Swapping side chains on a minibinder against a mycobacterial anti-sigma factor

The target was an anti-sigma regulatory factor from Mycobacteriaceae, a protein of the Ser/Thr kinase type. Its site was a surface of helices, with both hydrophobic and charged side chains, bordered by an arginine-rich loop. None of these binders was made or tested; all structures and binding effects are predictions.

Target sequence: MIDSMPPAEVANAERFERFGLDADAEAVARVRQDFAGWLKRFFDLDSVRCSDLVLAINEALANSAEFAYVLADSPGTIDIEATHLADEQKLIVFISDRGTWRTPQTDPAPRTRGRGIPLMETLSDDYAIEKSADGTRVRMEWHGVGRT

Starting binder, 92 residues: EDYRVEIFRYVTELGGLTINILIVILRDEDDGEIEIFVYFLPDDINDIYRLIVDPKDKDEIEIELEDPFFDDDDELLRFIYDFIKEVVKEIR

In silico complex, binder last:
Amino acid sequence: MIDSMPPAEVANAERFERFGLDADAEAVARVRQDFAGWLKRFFDLDSVRCSDLVLAINEALANSAEFAYVLADSPGTIDIEATHLADEQKLIVFISDRGTWRTPQTDPAPRTRGRGIPLMETLSDDYAIEKSADGTRVRMEWHGVGRT
Amino acid sequence: EDYRVEIFRYVTELGGLTINILIVILRDEDDGEIEIFVYFLPDDINDIYRLIVDPKDKDEIEIELEDPFFDDDDELLRFIYDFIKEVVKEIR
Repeated sequence: MIDSMPPAEVANAERFERFGLDADAEAVARVRQDFAGWLKRFFDLDSVRCSDLVLAINEALANSAEFAYVLADSPGTIDIEATHLADEQKLIVFISDRGTWRTPQTDPAPRTRGRGIPLMETLSDDYAIEKSADGTRVRMEWHGVGRT
Repeated sequence: EDYRVEIFRYVTELGGLTINILIVILRDEDDGEIEIFVYFLPDDINDIYRLIVDPKDKDEIEIELEDPFFDDDDELLRFIYDFIKEVVKEIR
């Protein structure tokens, strides 16, 4: 198998990258599974810690898929990038979209009413969100993450 | 808008699967309303099952599955319902 190559996706001991994901539930589920596999392959995490990481990034991905492009004329995209800083034993994850998170203001209220933010903040060791005209970028950090 | 978050963690086994269960209780600091989410994370699949529980209606439990592509196990769903009914009793 030579040069009929798969797409340029990064998943090594230092980085995990997926850019231009469709902002839908199927793409979120696939990248979440890829991310979980990446964690298990490269890092010394127990089952509980791994579940916390996967759940936190799922909430960020779901927010972008469900709320970022509600008013957009066309489907949007999501980017995820994770970096492991081995010397600091730190895992940093960015999740980005180019939309504006909007919850529907209809009655009855939807199931997902922005509850992912408290969970992302609670399950990560450091959390930040940046909103601008260009989109939304979530940063989450976990500390004490060693390599296998 | 402001929430107090409580998280309870359980690990159990069902049908040979190790299952991480995360119970998230959100308390709205303005009106005291609570919402309960139960996340069900089987080890071997890395899937997330979310159950939304309305504590105001004890006979009504809503299940939201994050990954609906997988075949459901009726025994697993029954276990989830039974487990959540016990948890809801303890919270009330």

The binder laid its strands against this site, with Tyr39 touching the target's Leu55 and Leu119, and Arg9 forming a salt bridge to the target's Asp52. Every swap below was in the binder, and each variant was built on the running best and compared with it.

The first variant had histidine in place of Arg9, phenylalanine in place of Tyr39 and glutamate in place of Ile48. It ranked far worse. Arg9 had paired with the target's Asp52, while the loop residue Ile48 had rested on the target's Arg32, Leu55 and Asn58. No reliable binding pose emerged, so the new contacts could not be read or any one swap blamed.

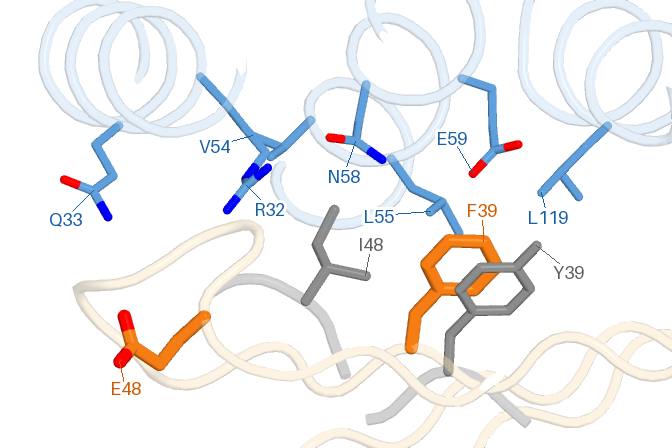
Phenylalanine in place of Tyr39 and glutamate in place of Ile48, overlaid on the earlier pose near the target's Arg32, Leu55 and Leu119, with old side chains gray, new ones orange and target residues blue. Here and below, any dashes link polar atoms that lie close in one sampled model; a bond that most other predictions lack is treated as absent in the text.

Next came lysine in place of Leu22 and valine in place of Ile23, both on the second strand. Predicted affinity increased greatly. Leu22 had only grazed the target's Leu55. Lysine lay along the target's Ser51, Asp52 and Leu55, hydrogen-bonding to the serine and forming a salt bridge with the aspartate. A hydrocarbon stem with a charged tip suits such a mixed patch. Neither residue at position 23 made steady contact, so lysine was the likelier cause, though it was not tried alone. Both swaps entered the running best.

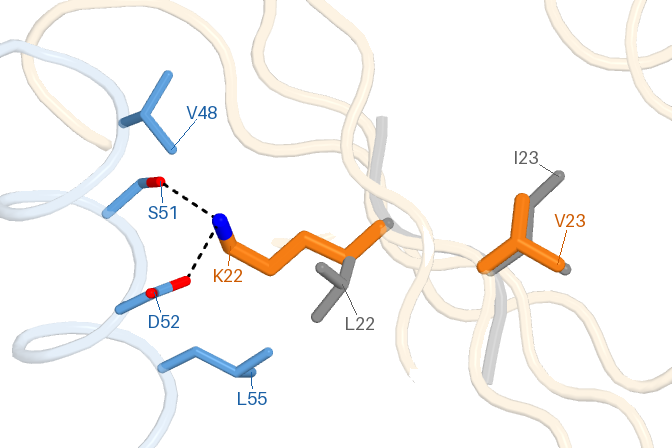
Lysine in place of Leu22 and valine in place of Ile23, with the target's Ser51, Asp52 and Leu55.

With phenylalanine in place of both Leu26 and Tyr39, the rank was essentially unchanged, and neither swap was kept. Phe26 still touched the target's Arg115 but missed its Pro118. Phe39 covered the same target leucines as tyrosine, suggesting that the hydroxyl was dispensable.

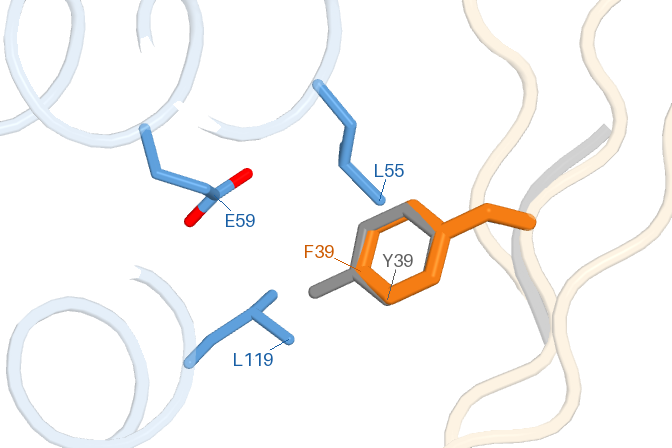
Phenylalanine in place of Tyr39, with the target's Leu55, Glu59 and Leu119.

Valine in place of Arg9, on the first strand, decreased predicted affinity. Valine touched the target's Val48 but could not replace the salt bridge to its Asp52, and a few other contacts slipped too. As a lone swap, this pointed directly to the value of the arginine.

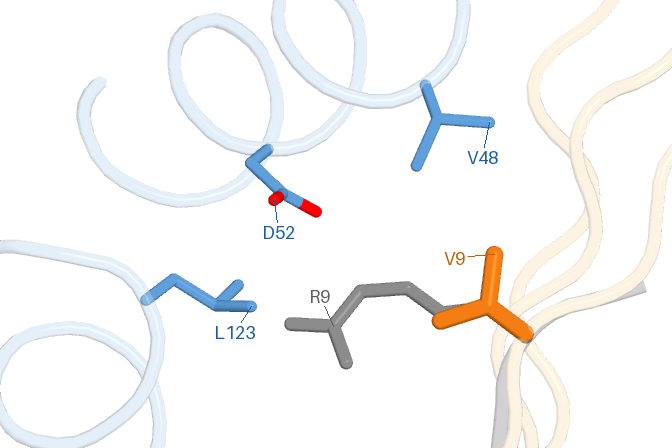
Valine in place of Arg9, with the target's Val48, Asp52 and Leu123.

A variant with glutamate in place of Arg4 and valine in place of Ile52 ranked about level and was set aside. Position 4 had no steady target contact either way. The shorter valine loosened a contact with the target's Thr112, apparently at little cost.

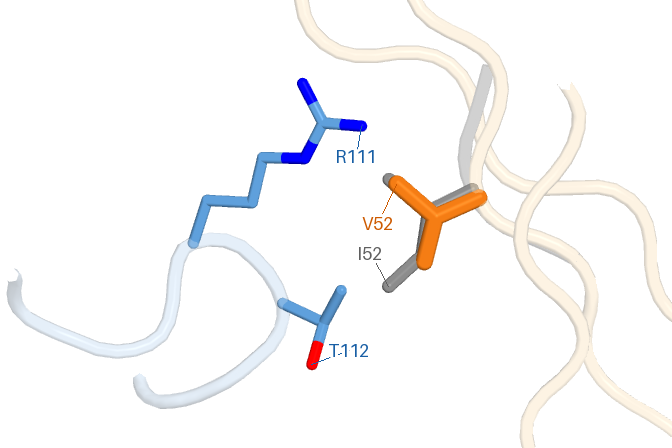
Valine in place of Ile52, with the target's Arg111 and Thr112.

Glutamine in place of the loop residue Asn46 left predicted affinity much as it was. A backbone hydrogen bond to the target's Arg32 survived, while one to its Gln33 gave way to simple contact. The longer amide offered no evident advantage, and asparagine stayed.

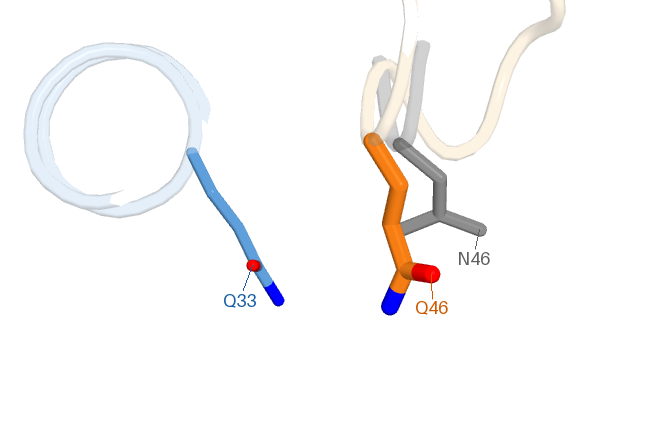
Glutamine in place of Asn46, with the target's Gln33.

The next variant combined phenylalanine in place of Leu26, valine in place of Asp43 and threonine in place of Ile45. The modelled interface improved. This time the ring at position 26 spanned the target's Arg115 and Pro118 and reached its Leu119. In the binder's loop, Val43 made a backbone hydrogen bond to the target's Lys40, which aspartate had hardly reached. Thr45 gave up isoleucine's contacts with the target's Ala36 and Val54, although neighboring Asn46 now met that alanine. The credit could not be divided, and all three swaps were carried forward.

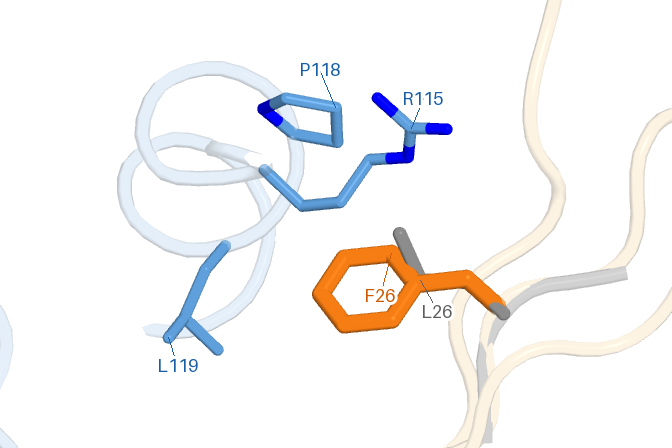
Phenylalanine in place of Leu26, with the target's Arg115, Pro118 and Leu119.

With alanine in place of Phe40, on the third strand, predicted affinity increased. Neither side chain steadily touched the target, so direct contacts did not explain the gain. Elsewhere, the binder's Glu66 no longer sat close to the target's like-charged Glu59, which may have helped, but some packing was also lost. Ala40 joined the running best.

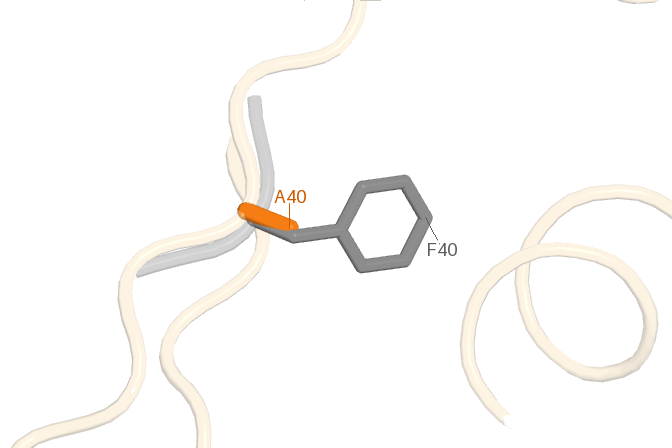
Alanine in place of Phe40, with no target residue near enough to draw.

Glutamate in place of both Arg9 and Arg50, with isoleucine in place of Phe69, ranked worse. The arginines had formed salt bridges with the target's Asp52 and Glu59, respectively. Now Glu9 set a negative charge beside that aspartate, Glu50 had no steady partner, and Ile69 lost the ring's contact with the target's Glu26. Any of these could have contributed.

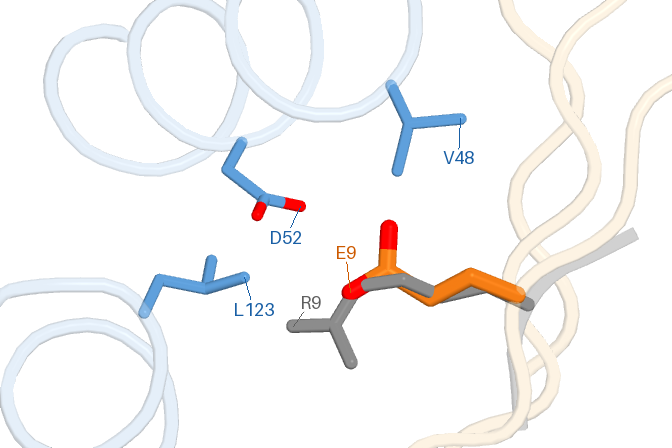
Glutamate in place of Arg9, with the target's Val48, Asp52 and Leu123.

Leucine in place of Tyr39 was paired with tyrosine in place of Arg50, and the modelled interface deteriorated. Leucine touched the target's Leu55 but fell short of its Leu119. Tyr50 hydrogen-bonded to the target's Asn58 and Glu59 and touched its Thr112, at the price of the salt bridge. The binder's loop from Asp67 to Phe69 also lost its hold. The new contacts apparently did not cover these losses.

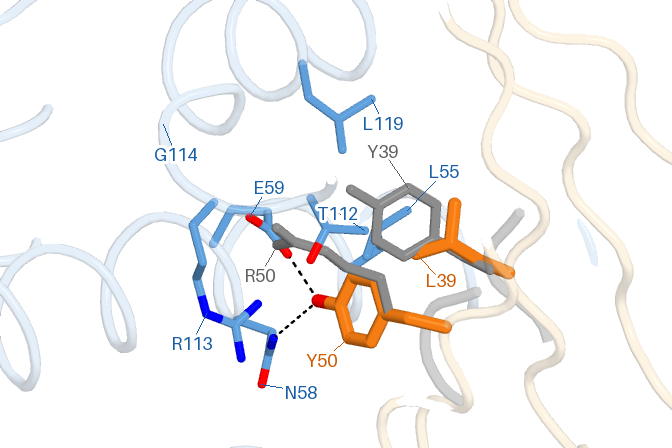
Leucine in place of Tyr39 and tyrosine in place of Arg50, with the target's Leu55, Asn58, Glu59 and Leu119.

Leucine in place of Ile7 and arginine in place of Lys22 together lowered predicted affinity. Leu7 kept contact with the target's Thr122 but lost its Leu123. Arg22 preserved the salt bridge to the target's Asp52 and bonded to the backbone of its Val48, yet abandoned its Ser51. Both swaps conserved chemical type, so side-chain shape probably mattered in at least one.

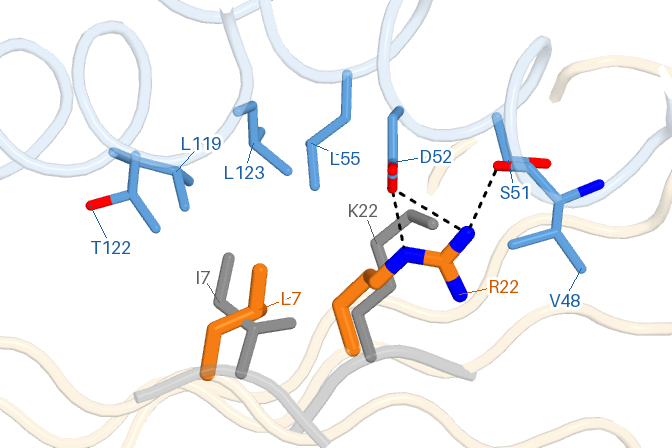
Leucine in place of Ile7 and arginine in place of Lys22, with the target's Ser51, Asp52, Thr122 and Leu123.

Lysine in place of Asp44 and valine in place of Ile52 made no appreciable difference to the rank and were not kept. Neither position had steady target contact before or after, which may be why even a charge reversal was tolerated.

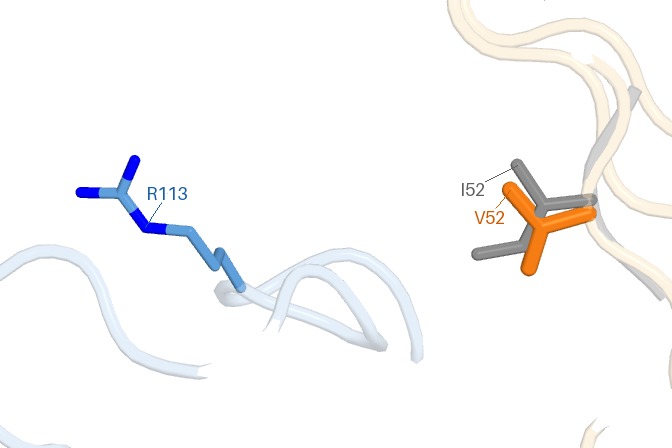
Valine in place of Ile52, with the target's Arg113.

Another variant carried glycine in place of Lys22 and isoleucine in place of Pro68. Predicted affinity fell sharply. Glycine erased lysine's contacts with the target's Ser51, Asp52 and Leu55, and glycine also tends to destabilize strands. Ile68 lost proline's contact with the target's Ala25, and neighboring Phe69 left the target's Glu26. The result fitted a central role for Lys22, though the loop may have shared the blame.

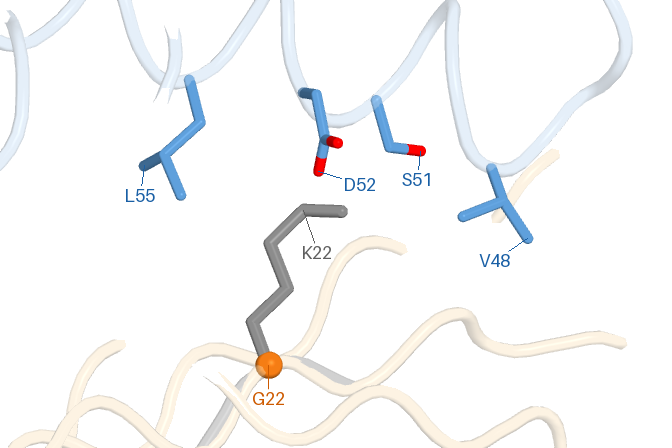
Glycine in place of Lys22, with the target's Ser51, Asp52 and Leu55.

With glutamine in place of Glu1, arginine in place of Ile52 and aspartate in place of Glu64, the rank held steady. None of these residues, old or new, consistently engaged the target, and the running best stood.

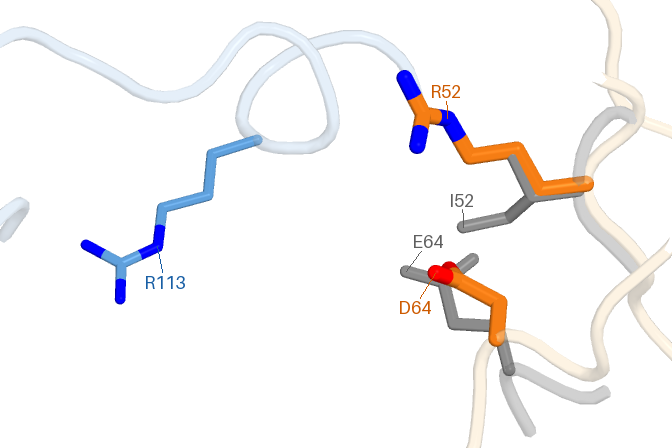
Arginine in place of Ile52 and aspartate in place of Glu64, with the target's Arg113.

Glutamate in place of Phe37, on the third strand, also left predicted affinity about the same. The ring had no steady target contact by then, whereas glutamate hydrogen-bonded to the backbone of the target's Gly114. That bond perhaps only repaid the cost of shedding water from a charged group. The swap was dropped.

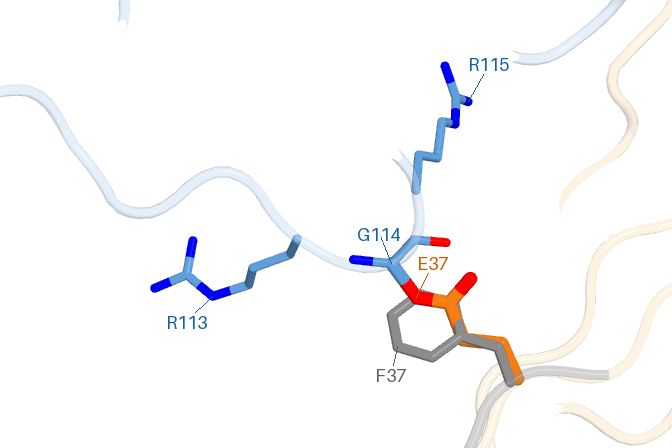
Glutamate in place of Phe37, with the target's Arg113, Gly114 and Arg115.

Alanine in place of Arg9 and isoleucine in place of Phe69 gave a variant that ranked worse. Alanine lost the salt bridge to the target's Asp52 and scarcely reached its Val48, while Ile69 again missed the target's Glu26. The earlier valine result suggested that losing arginine could account for much of this.

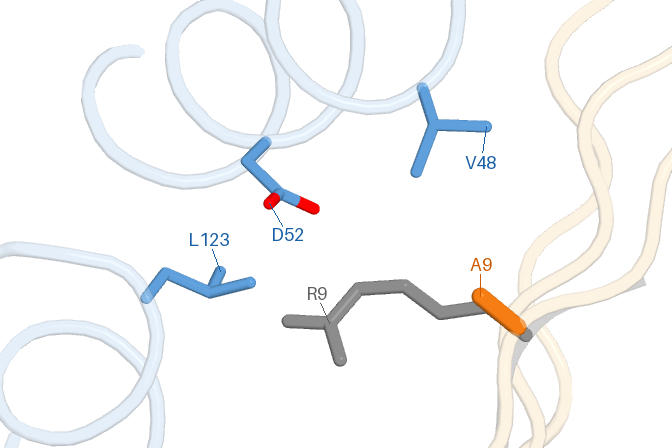
Alanine in place of Arg9, with the target's Val48, Asp52 and Leu123.

Tyrosine went in place of both Arg9 and Ile48, and predicted affinity decreased. Tyr9 touched the target's Val48 and hydrogen-bonded to its Asp52, but offered no positive charge. Tyr48 gained a hydrogen bond to the target's Asn58 while losing its Leu55. Neutral hydrogen bonds seemed a poor exchange for a salt bridge and a hydrophobic contact.

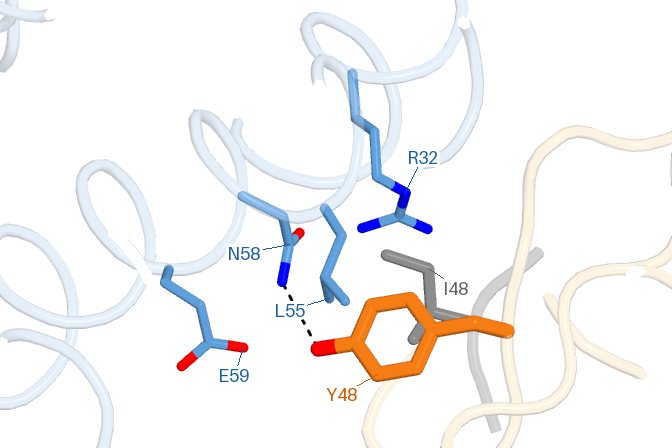
Tyrosine in place of Ile48, with the target's Arg32, Leu55 and Asn58.

Isoleucine in place of Val43, with glutamate in place of both Asp47 and Ile48, made the modelled interface deteriorate. Ile43 touched the target's Lys40 without the backbone hydrogen bond, and position 47 remained marginal. Glu48 formed a salt bridge with the target's Arg32 and a hydrogen bond to its Asn58, but left its Leu55 and approached its negative Glu59. Repulsion and lost packing may have outweighed the new bonds.

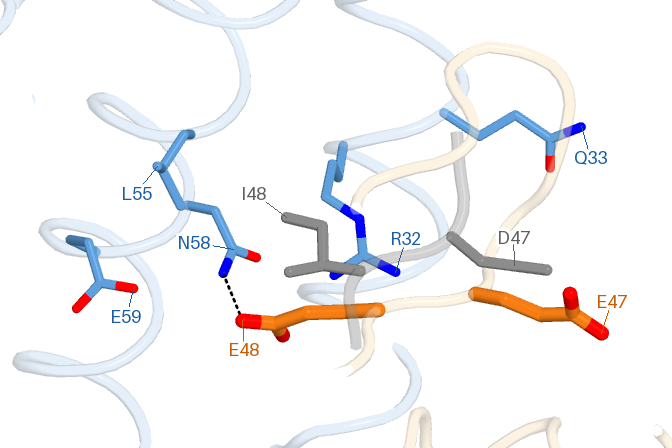
Glutamate in place of Asp47 and Ile48, with the target's Arg32, Leu55, Asn58 and Glu59.

The best design overall was therefore the variant that introduced Ala40, which also carried Lys22, Val23, Phe26, Val43 and Thr45. It ranked far better than the start, with a confidently predicted interface.

Final binder: EDYRVEIFRYVTELGGLTINIKVVIFRDEDDGEIEIFVYALPVDTNDIYRLIVDPKDKDEIEIELEDPFFDDDDELLRFIYDFIKEVVKEIR

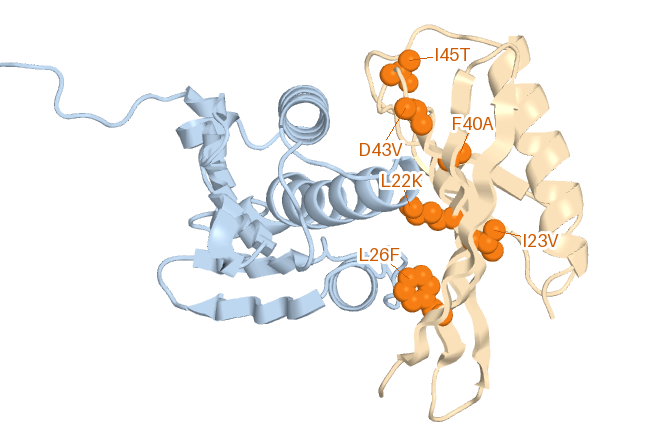
The whole final complex, with the target pale blue, the binder pale orange and side chains differing from the start as orange spheres.

For this target, the predictions favored long, positively charged side chains facing its acidic residues: the binder's Lys22 and Arg9 at the target's Asp52 and, on less direct evidence, Arg50 at its Glu59. Every variant that replaced one of these ranked worse, although only Arg9 was replaced alone.

They also favored hydrophobic cover beside those charges: an aromatic ring at binder position 39 across the target's Leu55 and Leu119, isoleucine at 48 against its Leu55, and isoleucine at 7 against its Thr122 and Leu123. At the edges, the binder's Phe26 and Glu35 engaged the target's Arg115, and the binder's Pro68 and Phe69 rested on the target's Ala25 and Glu26. Small alanine was preferred to phenylalanine at binder position 40, for unclear reasons. The predictions argued against putting acidic side chains near the target's Asp52 or Glu59, shortening the binder's charged anchors, or trading hydrophobic contact for extra polar bonds.